# Exploring an antibody interface with a HicB-like antitoxin

The target was a HicB-like antitoxin domain-containing protein from Cuspidothrix issatschenkoi. The site on it spanned several strands, their neighboring loops and one face of a helix.

Target sequence: MWDIISFFISKLTKLIKPSLEYYLNLQYLVTLYPDAEEGGYVAEIKDLPGCFTQGETLEEIMKNINEARELWIETAYEAGDNIPLPSEKDIINDPLAEFIGGV

Starting antibody Fv: VH: QVQLQQSGAELVKPGASVKISCKASGVDLKYVYTNWVKQRPGKGLEWIGQILPKLDMKNYNGKFKGKATLTADKSSSTAYMQLSSLSSEDSAVYFCARAAGPFGDGMFDYWGQGTSVTVSS VL: DIQMTQTTSSLSASLGDRVTISCRASQDVGDYLNWYQQKPDGTVKLLIYYVTKLQSGVPSRFSGSGSGTDYSLTISNLEQEDIATYFCQQDYMLRSTFGGGTKLEIK

In silico complex, binder last:
């Protein structure tokens, strides 16, 4: 009895998907890399594979990475692809990063 | 299905400019990076830069800053690369290629046929 | 920039052979490593992405491996149509770079 109920609950939770707005409101860690060769910065959201952008100033790069995050999430959502949830903070595991902040 | 059709071969004089087009069918280039790649005869592939039309984002290889200018027409799903102040070192085949992933993925899943540019002395 | 090195510029093998093409990055590329095939007519297609993932329509005799700075493309049971030049590519941090290519010939 309980095993059958648990099976159906598991199936139901797989059919219920969070909204696009739910994912767009999640807060992801941003890793910044200074670009010694070209100047400015590169930003990455490690939890969203391939989500990179660049900017010449901190103001510009933070705007750009937020727009990139939104586009990444919207594109994946429309395609039905998995959208990874934000990791807990792990600022120390990237020795190349000069600054790590949240968006 | 997905096709990237590039403009035809160019024979140009030193100091001139050329503009190469890359028109997509079966896919919309507005939402993905379009990349440009140079290949000189007998040489490897050299990344020039990329453009994401939706966000007006452009990234250039520093070697090509001032040489290449990337633009796009969002309504026609066409990307462009202009090469300026041409010299013999610019003689090459130039490819456009689409990034495959939802944003920022730099794997190129579809390539144009290439456009040969010859700079004659 | 991240330098990609394919130390073998040319490789000869026989039909049915298993060949491995190596690629080394100057720093860790975080699994942002892809492989391309350029046929003699100049056409280019994606073979492998994210180190190990096979692009749709690519025969299963192609496989990729590696991590960190060292990566390989393996072709088992070599066929005539595999005559091509093979490029690795890193796409970490927007500044894509390619290896110098390995030309595969069948003797």
């Amino acid at each position: 009895m309980w095993d059958i109920i648990s099976f159906f609950i598991s199936k139901l939770t797989k059919l219920i998907k969070p909204s696009l707005e739910y994912y767009l409101n999640l807060q992801y860690l941003v890793t910044l890399y200074p670009d010694a060769e070209e100047g400015g910065y590169v930003a990455e959201i490690k939890d969203l594979p391939g989500c990179f952008t660049q900017g010449e100033t901190l103001e510009e790069i933070m705007k750009n990475i937020n727009e990139a995050r939104e586009l990444w999430i919207e594109t994946a959502y429309e395609a039905g692809d998995n959208i990874p949830l934000p990791s807990e903070k792990d600022i120390i595991n990237d020795p190349l990063a000069e600054f790590i902040g949240g968006v | 299905q997905v096709q990237l059709q590039q403009s035809g071969a160019e024979l140009v004089k030193p100091g001139a400019s050329v503009k190469i087009s890359c028109k997509a069918s079966g896919v919309d280039l507005k939402y993905v990076y379009t990349n440009w790649v140079k290949q000189r005869p007998g040489k490897g592939l050299e990344w020039i830069g990329q453009i994401l039309p939706k966000l007006d984002m452009k990234n250039y290889n520093g070697k090509f800053k001032g040489k290449a200018t990337l633009t796009a027409d969002k309504s026609s799903s066409t990307a462009y690369m202009q090469l300026s102040s041409l010299s013999s070192e610019d003689s090459a085949v130039y490819f456009c290629a689409r990034a495959a992933g939802p944003f920022g993925d730099g794997m190129f899943d579809y390539w144009g046929q290439g456009t040969s540019v010859t700079v004659s002395s | 920039d991240i330098q990609m090195t394919q130390t073998t510029s040319s490789l000869s093998a026989s039909l049915g052979d298993r060949v491995t093409i190596s690629c080394r990055a100057s720093q860790d590329v975080g699994d942002y490593l892809n492989w391309y095939q350029q046929k003699p007519d100049g056409t280019v297609k994606l073979l492998i992405y994210y180190v190990t993932k096979l692009q749709s329509g690519v025969p299963s005799r192609f496989s990729g491996s590696g991590s960190g700075t060292d990566y390989s493309l393996t072709i088992s049971n070599l066929e005539q149509e595999d005559i091509a030049t093979y490029f690795c590519q890193q796409d970490y941090m927007l500044r894509s770079t390619f290896g110098g290519g390995t030309k595969l010939e069948i003797k």

Every structure and outcome here was computed, and none was measured. Residues are numbered sequentially along each chain, without an antibody numbering scheme. Each mutant was compared with the best design up to that point, called the parent sequence.

## Mutant 1

Heavy-chain L55Y with light-chain Y92W gave a predicted loss. In the parent sequence, the leucine lay against target E67 and L71, and the tyrosine against target F52. Both swaps added bulk, but the mutant could not be placed reliably on the target, so the cause remained unclear.

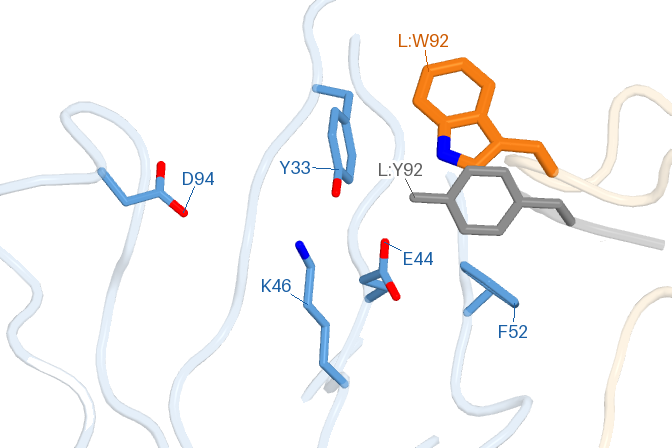
Light-chain Y92W near target Y33, E44 and F52, with the old side chain gray, the new one orange and target residues blue. Only one of the repeated predictions is pictured each time, with dashes for its possible hydrogen bonds; the description keeps to bonds found in a majority of the models.

## Mutant 2

With heavy-chain P102T and light-chain Y32D, computed binding went down. The proline had touched target T75, while the tyrosine had covered target G50 and F52 and hydrogen-bonded to the G50 backbone. A short, charged aspartate would plausibly suit that surface less well, but no dependable model emerged, and either swap could have been responsible.

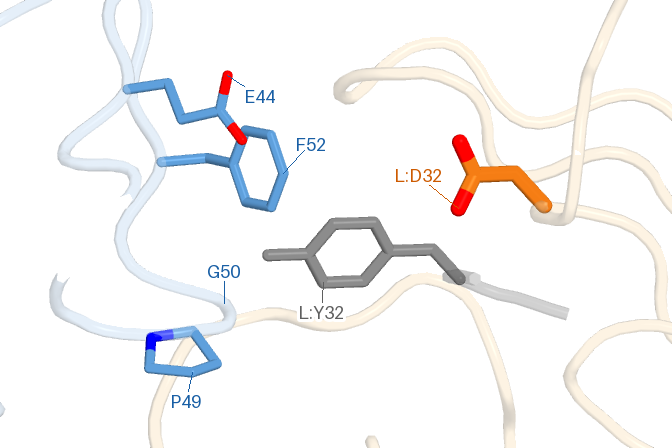
Light-chain Y32D beside target P49, G50 and F52.

## Mutant 3

Heavy-chain D105Y was predicted to be beneficial. The aspartate in CDR-H3 had only grazed target G50, whereas tyrosine rested on both G50 and F52. Glycine leaves its backbone exposed, and a flat ring probably covered this patch better than a carboxylate could.

Elsewhere, heavy-chain M57 gained contact with target T53, and heavy-chain G62 lost its backbone hydrogen bond to target E38. This mutant became the parent sequence.

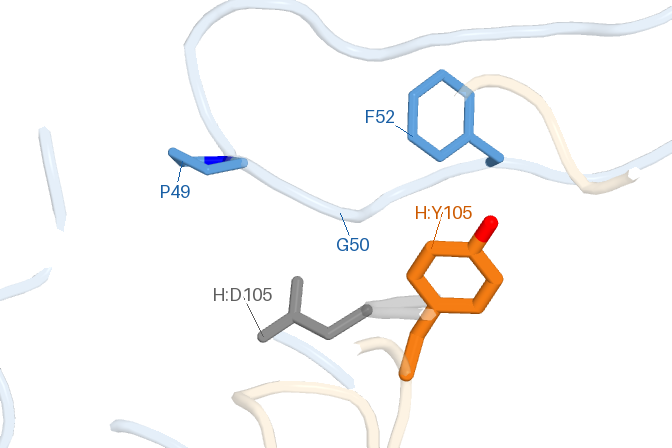
Heavy-chain D105Y with target P49, G50 and F52.

## Mutant 4

Combining heavy-chain L52F with heavy-chain Y105D produced a large predicted loss. The first swap enlarged a CDR-H2 residue that touched target L71, and the second removed the ring just placed on target G50 and F52. That reversal probably contributed, although the mutant's binding geometry was too uncertain to interpret.

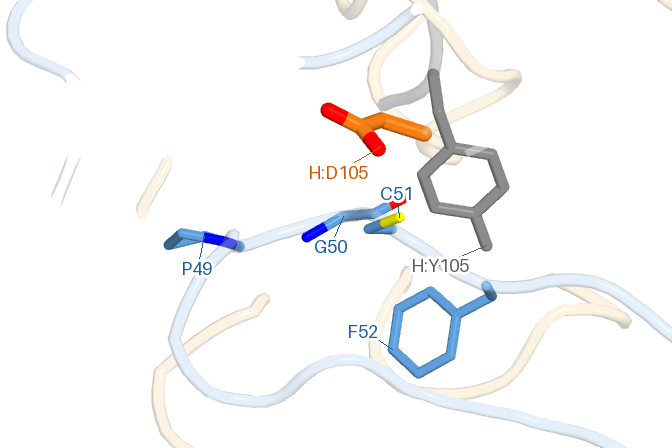
Heavy-chain Y105D, overlaid on the earlier design's pose, near target P49, G50, C51 and F52.

## Mutant 5

Heavy-chain Y33S plus light-chain M93L made a better predicted binder. Heavy-chain position 33, in CDR-H1, had no consistent target contact before or after. In CDR-L3, leucine met the same hydrophobic patch as methionine had: target Y33, V42 and F52.

The differences appeared elsewhere. Heavy-chain L55 reached target A68, the heavy-chain K58 backbone hydrogen-bonded to target Q54, and light-chain Y92 hydrogen-bonded to target Y33, while heavy-chain M57 left target N64. The interface may have settled into a closer fit, though neither swap could be credited alone. Both were carried forward.

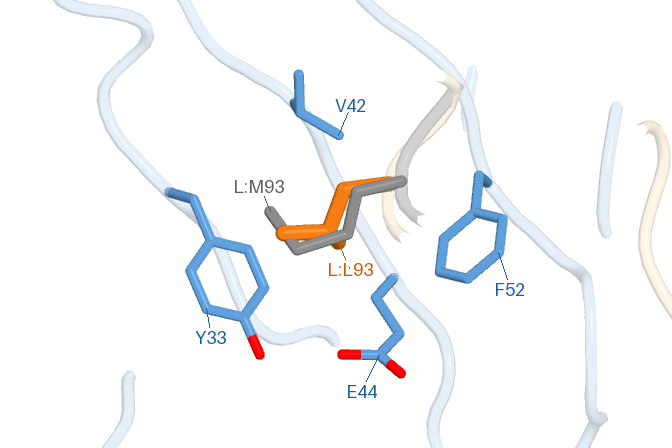
Light-chain M93L among target Y33, V42, E44 and F52.

## Mutant 6

The adjacent heavy-chain swaps M57Q and K58T were predicted to be deleterious. In CDR-H2, glutamine traded methionine's packing on target T53 for a hydrogen bond, and threonine preserved the backbone bond to target Q54. However, heavy-chain L55 lost target A68, and heavy-chain P102 lost a backbone hydrogen bond to target W72. The new polar contact apparently did not make up for these losses.

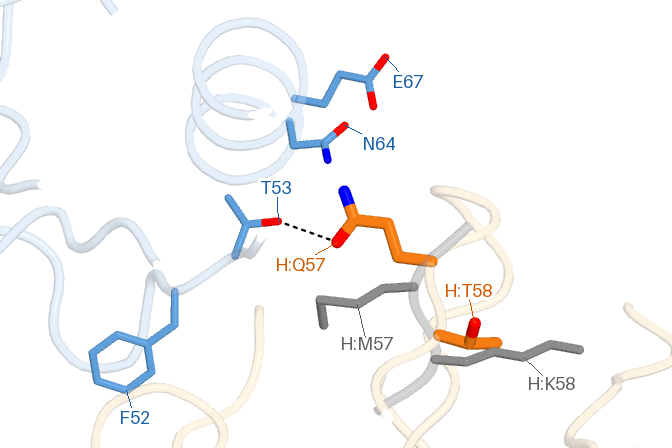
Heavy-chain M57Q and K58T near target F52, T53, N64 and E67.

## Mutant 7

Heavy-chain L52F and light-chain Y32F sent computed binding sharply down. The heavy-chain phenylalanine still touched target L71. The light-chain phenylalanine, in CDR-L1, stayed on target G50 and F52 but lost contact with P49 and, having no hydroxyl, the hydrogen bond to the G50 backbone. This suggested a role for the hydroxyl, though the heavy-chain swap may also have been costly.

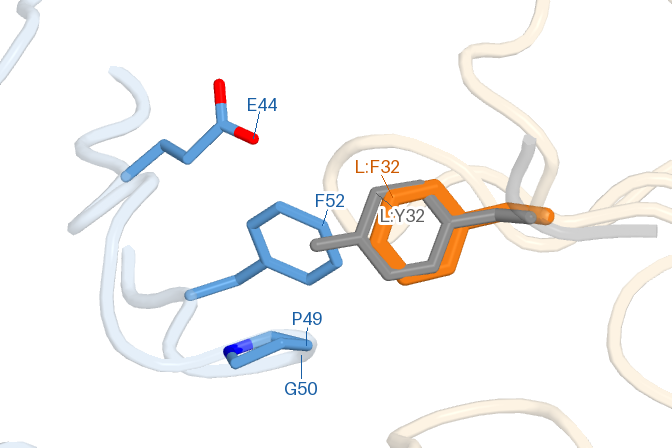
Light-chain Y32F alongside target P49, G50 and F52.

## Mutant 8

Light-chain Y32W together with light-chain R95A made a much poorer predicted binder. Tryptophan lacked the hydroxyl that had bonded to target G50, and alanine could not replace arginine's salt bridge to target D35. Either missing polar interaction could have mattered, but there was no trustworthy complex to inspect.

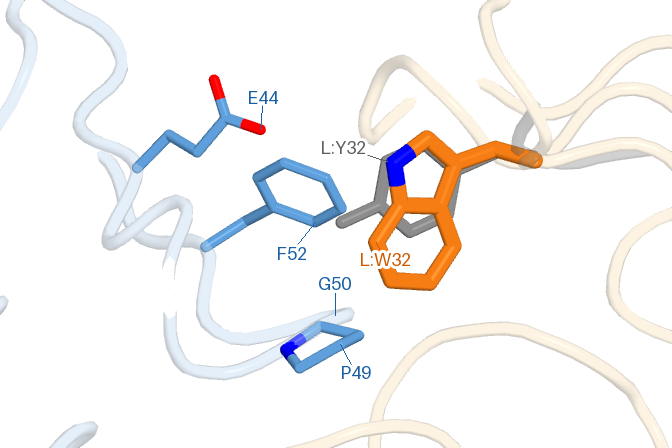
Light-chain Y32W, superimposed on the earlier design's pose, with target P49, G50 and F52.

## Mutant 9

Pairing heavy-chain L52F with light-chain Y92N was predicted to be strongly deleterious. The small asparagine lost tyrosine's hydrogen bond to target Y33 and scarcely reached target F52. The phenylalanine remained on target L71, but heavy-chain K54 lost its contact there, while heavy-chain Y105 gained one with target C51. Heavy-chain L52F had now accompanied three large predicted losses, making it suspect, although it always had a partner.

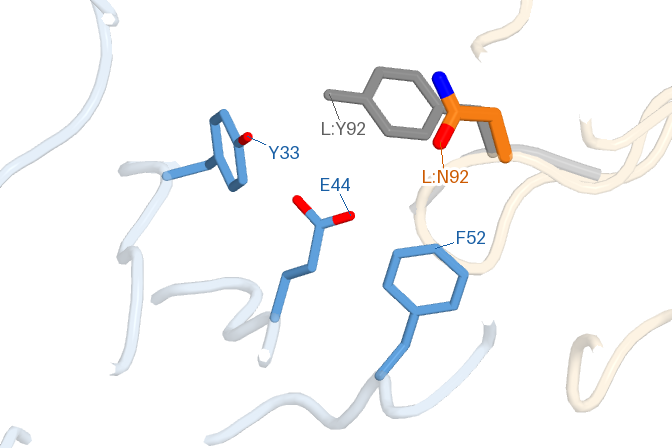
Light-chain Y92N near target Y33, E44 and F52.

## Mutant 10

Heavy-chain P102V alone resulted in a predicted loss. Valine lay against target W72, as proline had, but the backbone hydrogen bond to that residue disappeared. A side chain that branches close to the backbone may have shifted CDR-H3 out of bonding position, an idea that also fit the earlier threonine swap here.

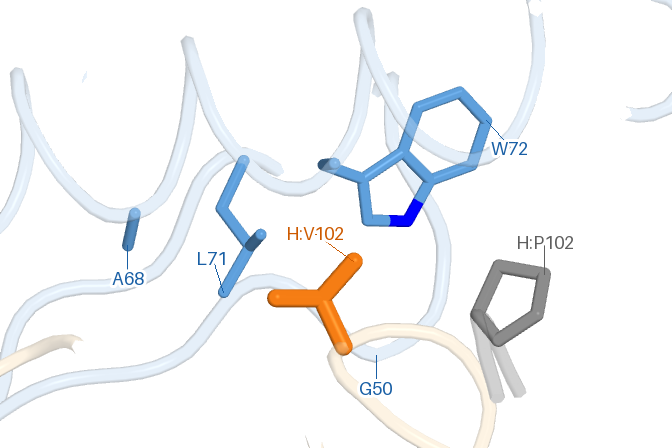
Heavy-chain P102V near target A68, L71 and W72, with the old binder overlaid on the new pose.

## Mutant 11

Heavy-chain F103W was predicted to be roughly neutral. Phenylalanine had only brushed target P49 and W72, whereas tryptophan made fuller contact with P49 alone. The larger ring in CDR-H3 seemed to offer no net advantage, and the parent sequence was kept.

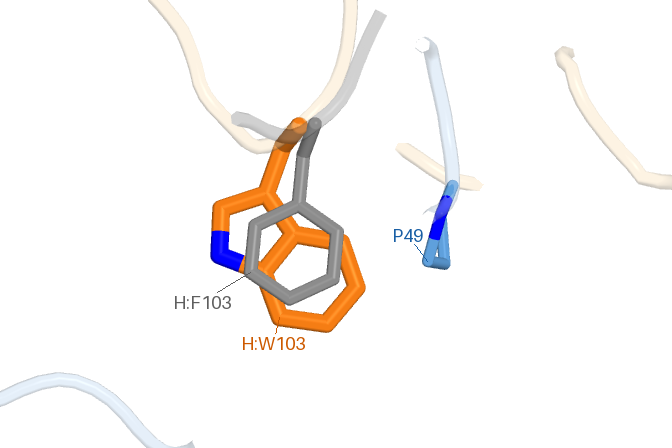
Heavy-chain F103W next to target P49.

## Mutant 12

After heavy-chain L55F, computed binding went down steeply. Leucine had fitted against E67, A68 and L71 on the target helix. Phenylalanine kept E67 and L71 but lost A68, and heavy-chain K54 also came away from target L71. Both side chains are hydrophobic, so the likely problem was shape, with a rigid ring fitting the helix less closely.

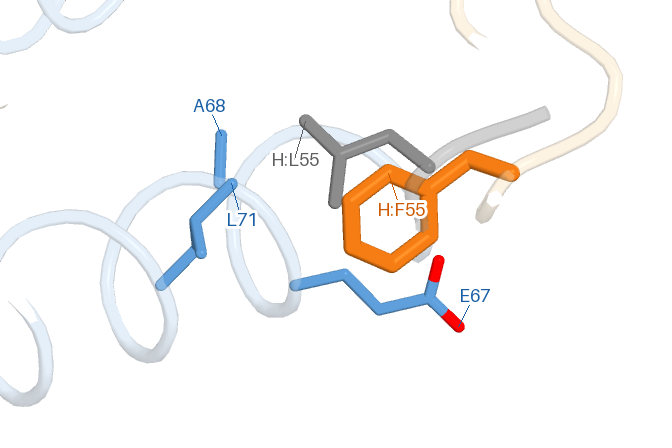
Heavy-chain L55F beside target E67, A68 and L71.

## Mutant 13

Light-chain L94F led to a large predicted loss. The CDR-L3 leucine had lain along target F52, T53 and Q54, while phenylalanine touched V42 and Q54.

The backbone hydrogen bonds from heavy-chain K58 to target Q54 and from heavy-chain P102 to target W72 vanished, as did the packing of light-chain Y32 on target G50. Although heavy-chain F103 gained contact with target A68, the extra bulk appeared to have disturbed the fit of both chains.

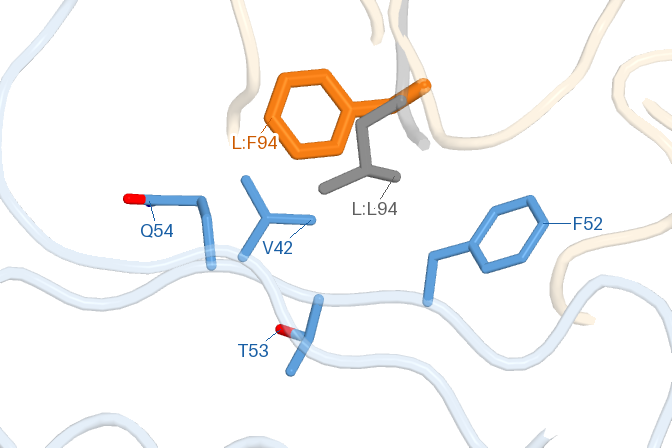
Light-chain L94F with target V42, F52, T53 and Q54.

## Mutant 14

The mutant carrying heavy-chain G101F and light-chain L93F was a far poorer predicted binder. The new CDR-H3 ring reached target L71 and W72, where glycine had made no lasting contact. The light-chain ring kept target Y33 and V42 but lost F52. Heavy-chain K58 also lost its backbone bond to target Q54, while light-chain R95 gained contact with target E38. A poor fit at light-chain position 93 was plausible, but the swaps were not separated.

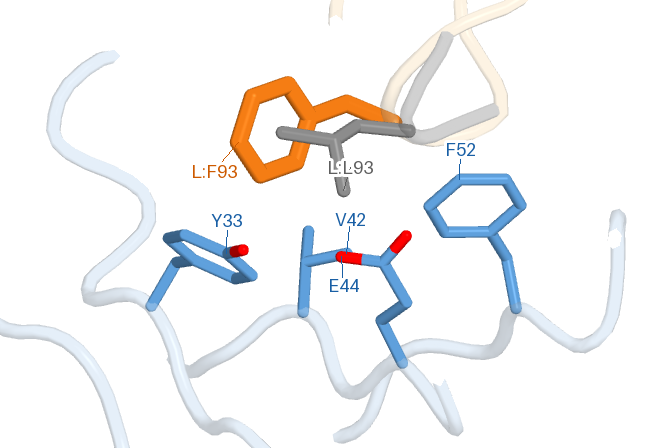
Light-chain L93F among target Y33, V42, E44 and F52.

## Mutant 15

With heavy-chain G101Y and P102G, computed binding went up. Tyrosine turned a position with no consistent contact into one that touched target C51, A68, L71 and W72 and hydrogen-bonded to the backbone of target F52. Its chemistry seemed well matched, offering a ring to the nonpolar side chains and a hydroxyl to the backbone.

The new glycine gave up proline's packing on target W72 but retained the backbone hydrogen bond. Its flexibility may have helped seat the tyrosine, though the predicted gain belonged to the pair. Both swaps entered the parent sequence.

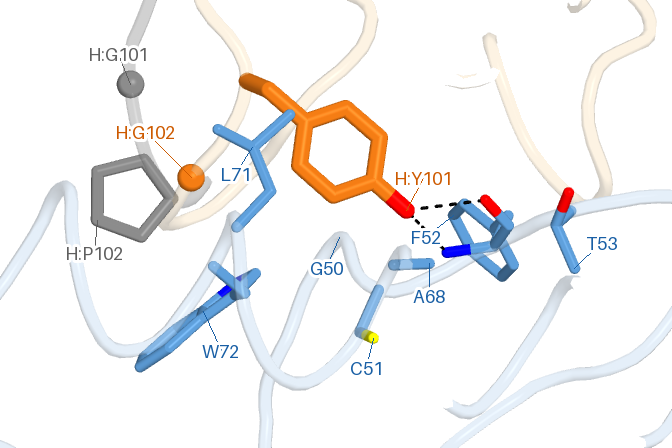
Heavy-chain G101Y and P102G with target C51, F52, A68, L71 and W72.

## Mutant 16

Heavy-chain G104F with light-chain L93F was predicted to be highly deleterious. The glycine had formed a backbone-to-backbone hydrogen bond with target P49, and the leucine had nestled among target Y33, V42, E44 and F52. Rings may have crowded either spot, but the mutant yielded no reliable pose to confirm this.

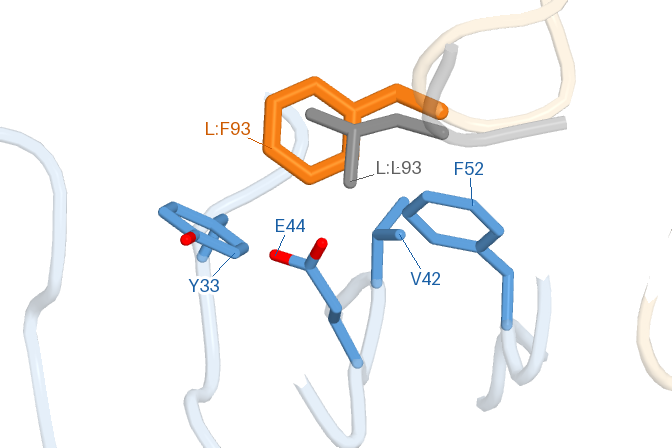
Light-chain L93F near target Y33, V42, E44 and F52.

## Mutant 17

Light-chain Y32R caused a large predicted loss. Tyrosine had covered target P49, G50 and F52 while bonding to the G50 backbone. The mutant's placement was uncertain, but flexible, charged arginine probably could not reproduce that combination of a flat ring and a well-placed hydroxyl.

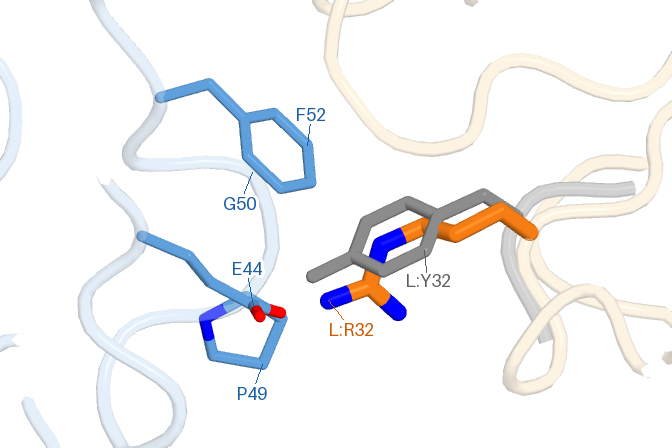
Light-chain Y32R, laid onto the earlier design's pose, beside target P49, G50 and F52.

## The final design and what the target wanted

Mutant 15 was the best overall and a far better predicted binder than the starting antibody. It carried heavy-chain Y33S, G101Y, P102G and D105Y, together with light-chain M93L.

Final sequence: VH: QVQLQQSGAELVKPGASVKISCKASGVDLKYVSTNWVKQRPGKGLEWIGQILPKLDMKNYNGKFKGKATLTADKSSSTAYMQLSSLSSEDSAVYFCARAAYGFGYGMFDYWGQGTSVTVSS VL: DIQMTQTTSSLSASLGDRVTISCRASQDVGDYLNWYQQKPDGTVKLLIYYVTKLQSGVPSRFSGSGSGTDYSLTISNLEQEDIATYFCQQDYLLRSTFGGGTKLEIK

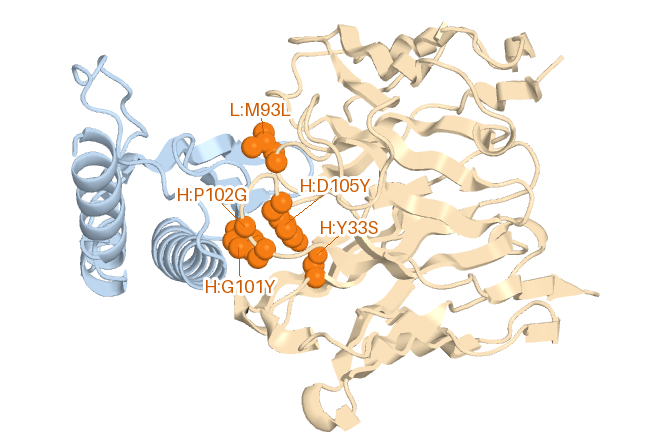
The final complex, with the target pale blue, the binder pale orange and side chains that differ from the start shown as orange spheres.

The predictions favored tyrosines around the target stretch from P49 to F52. Heavy-chain Y105 covered target G50, while heavy-chain Y101 and light-chain Y32 and Y92 each combined ring packing with hydrogen bonding. Glycines at heavy-chain positions 102 and 104 bonded to the target through their backbones.

They favored leucine at heavy-chain position 55, against the helix, and at light-chain positions 93 and 94, against the strands. Around this core, the best model kept heavy-chain M57 on target T53 and hydrogen bonds from heavy-chain K58 and N59 to target Q54. Positive side chains met the acidic edge, with light-chain R95 paired to target D35 and heavy-chain K65 to target E38.

The predictions argued against putting aromatic rings in place of those leucines, replacing light-chain Y32 or Y92, or using valine or threonine at heavy-chain position 102. They also cast doubt on heavy-chain L52F. The clearest warnings came from the swaps tested alone: heavy-chain L55F and P102V, and light-chain L94F and Y32R.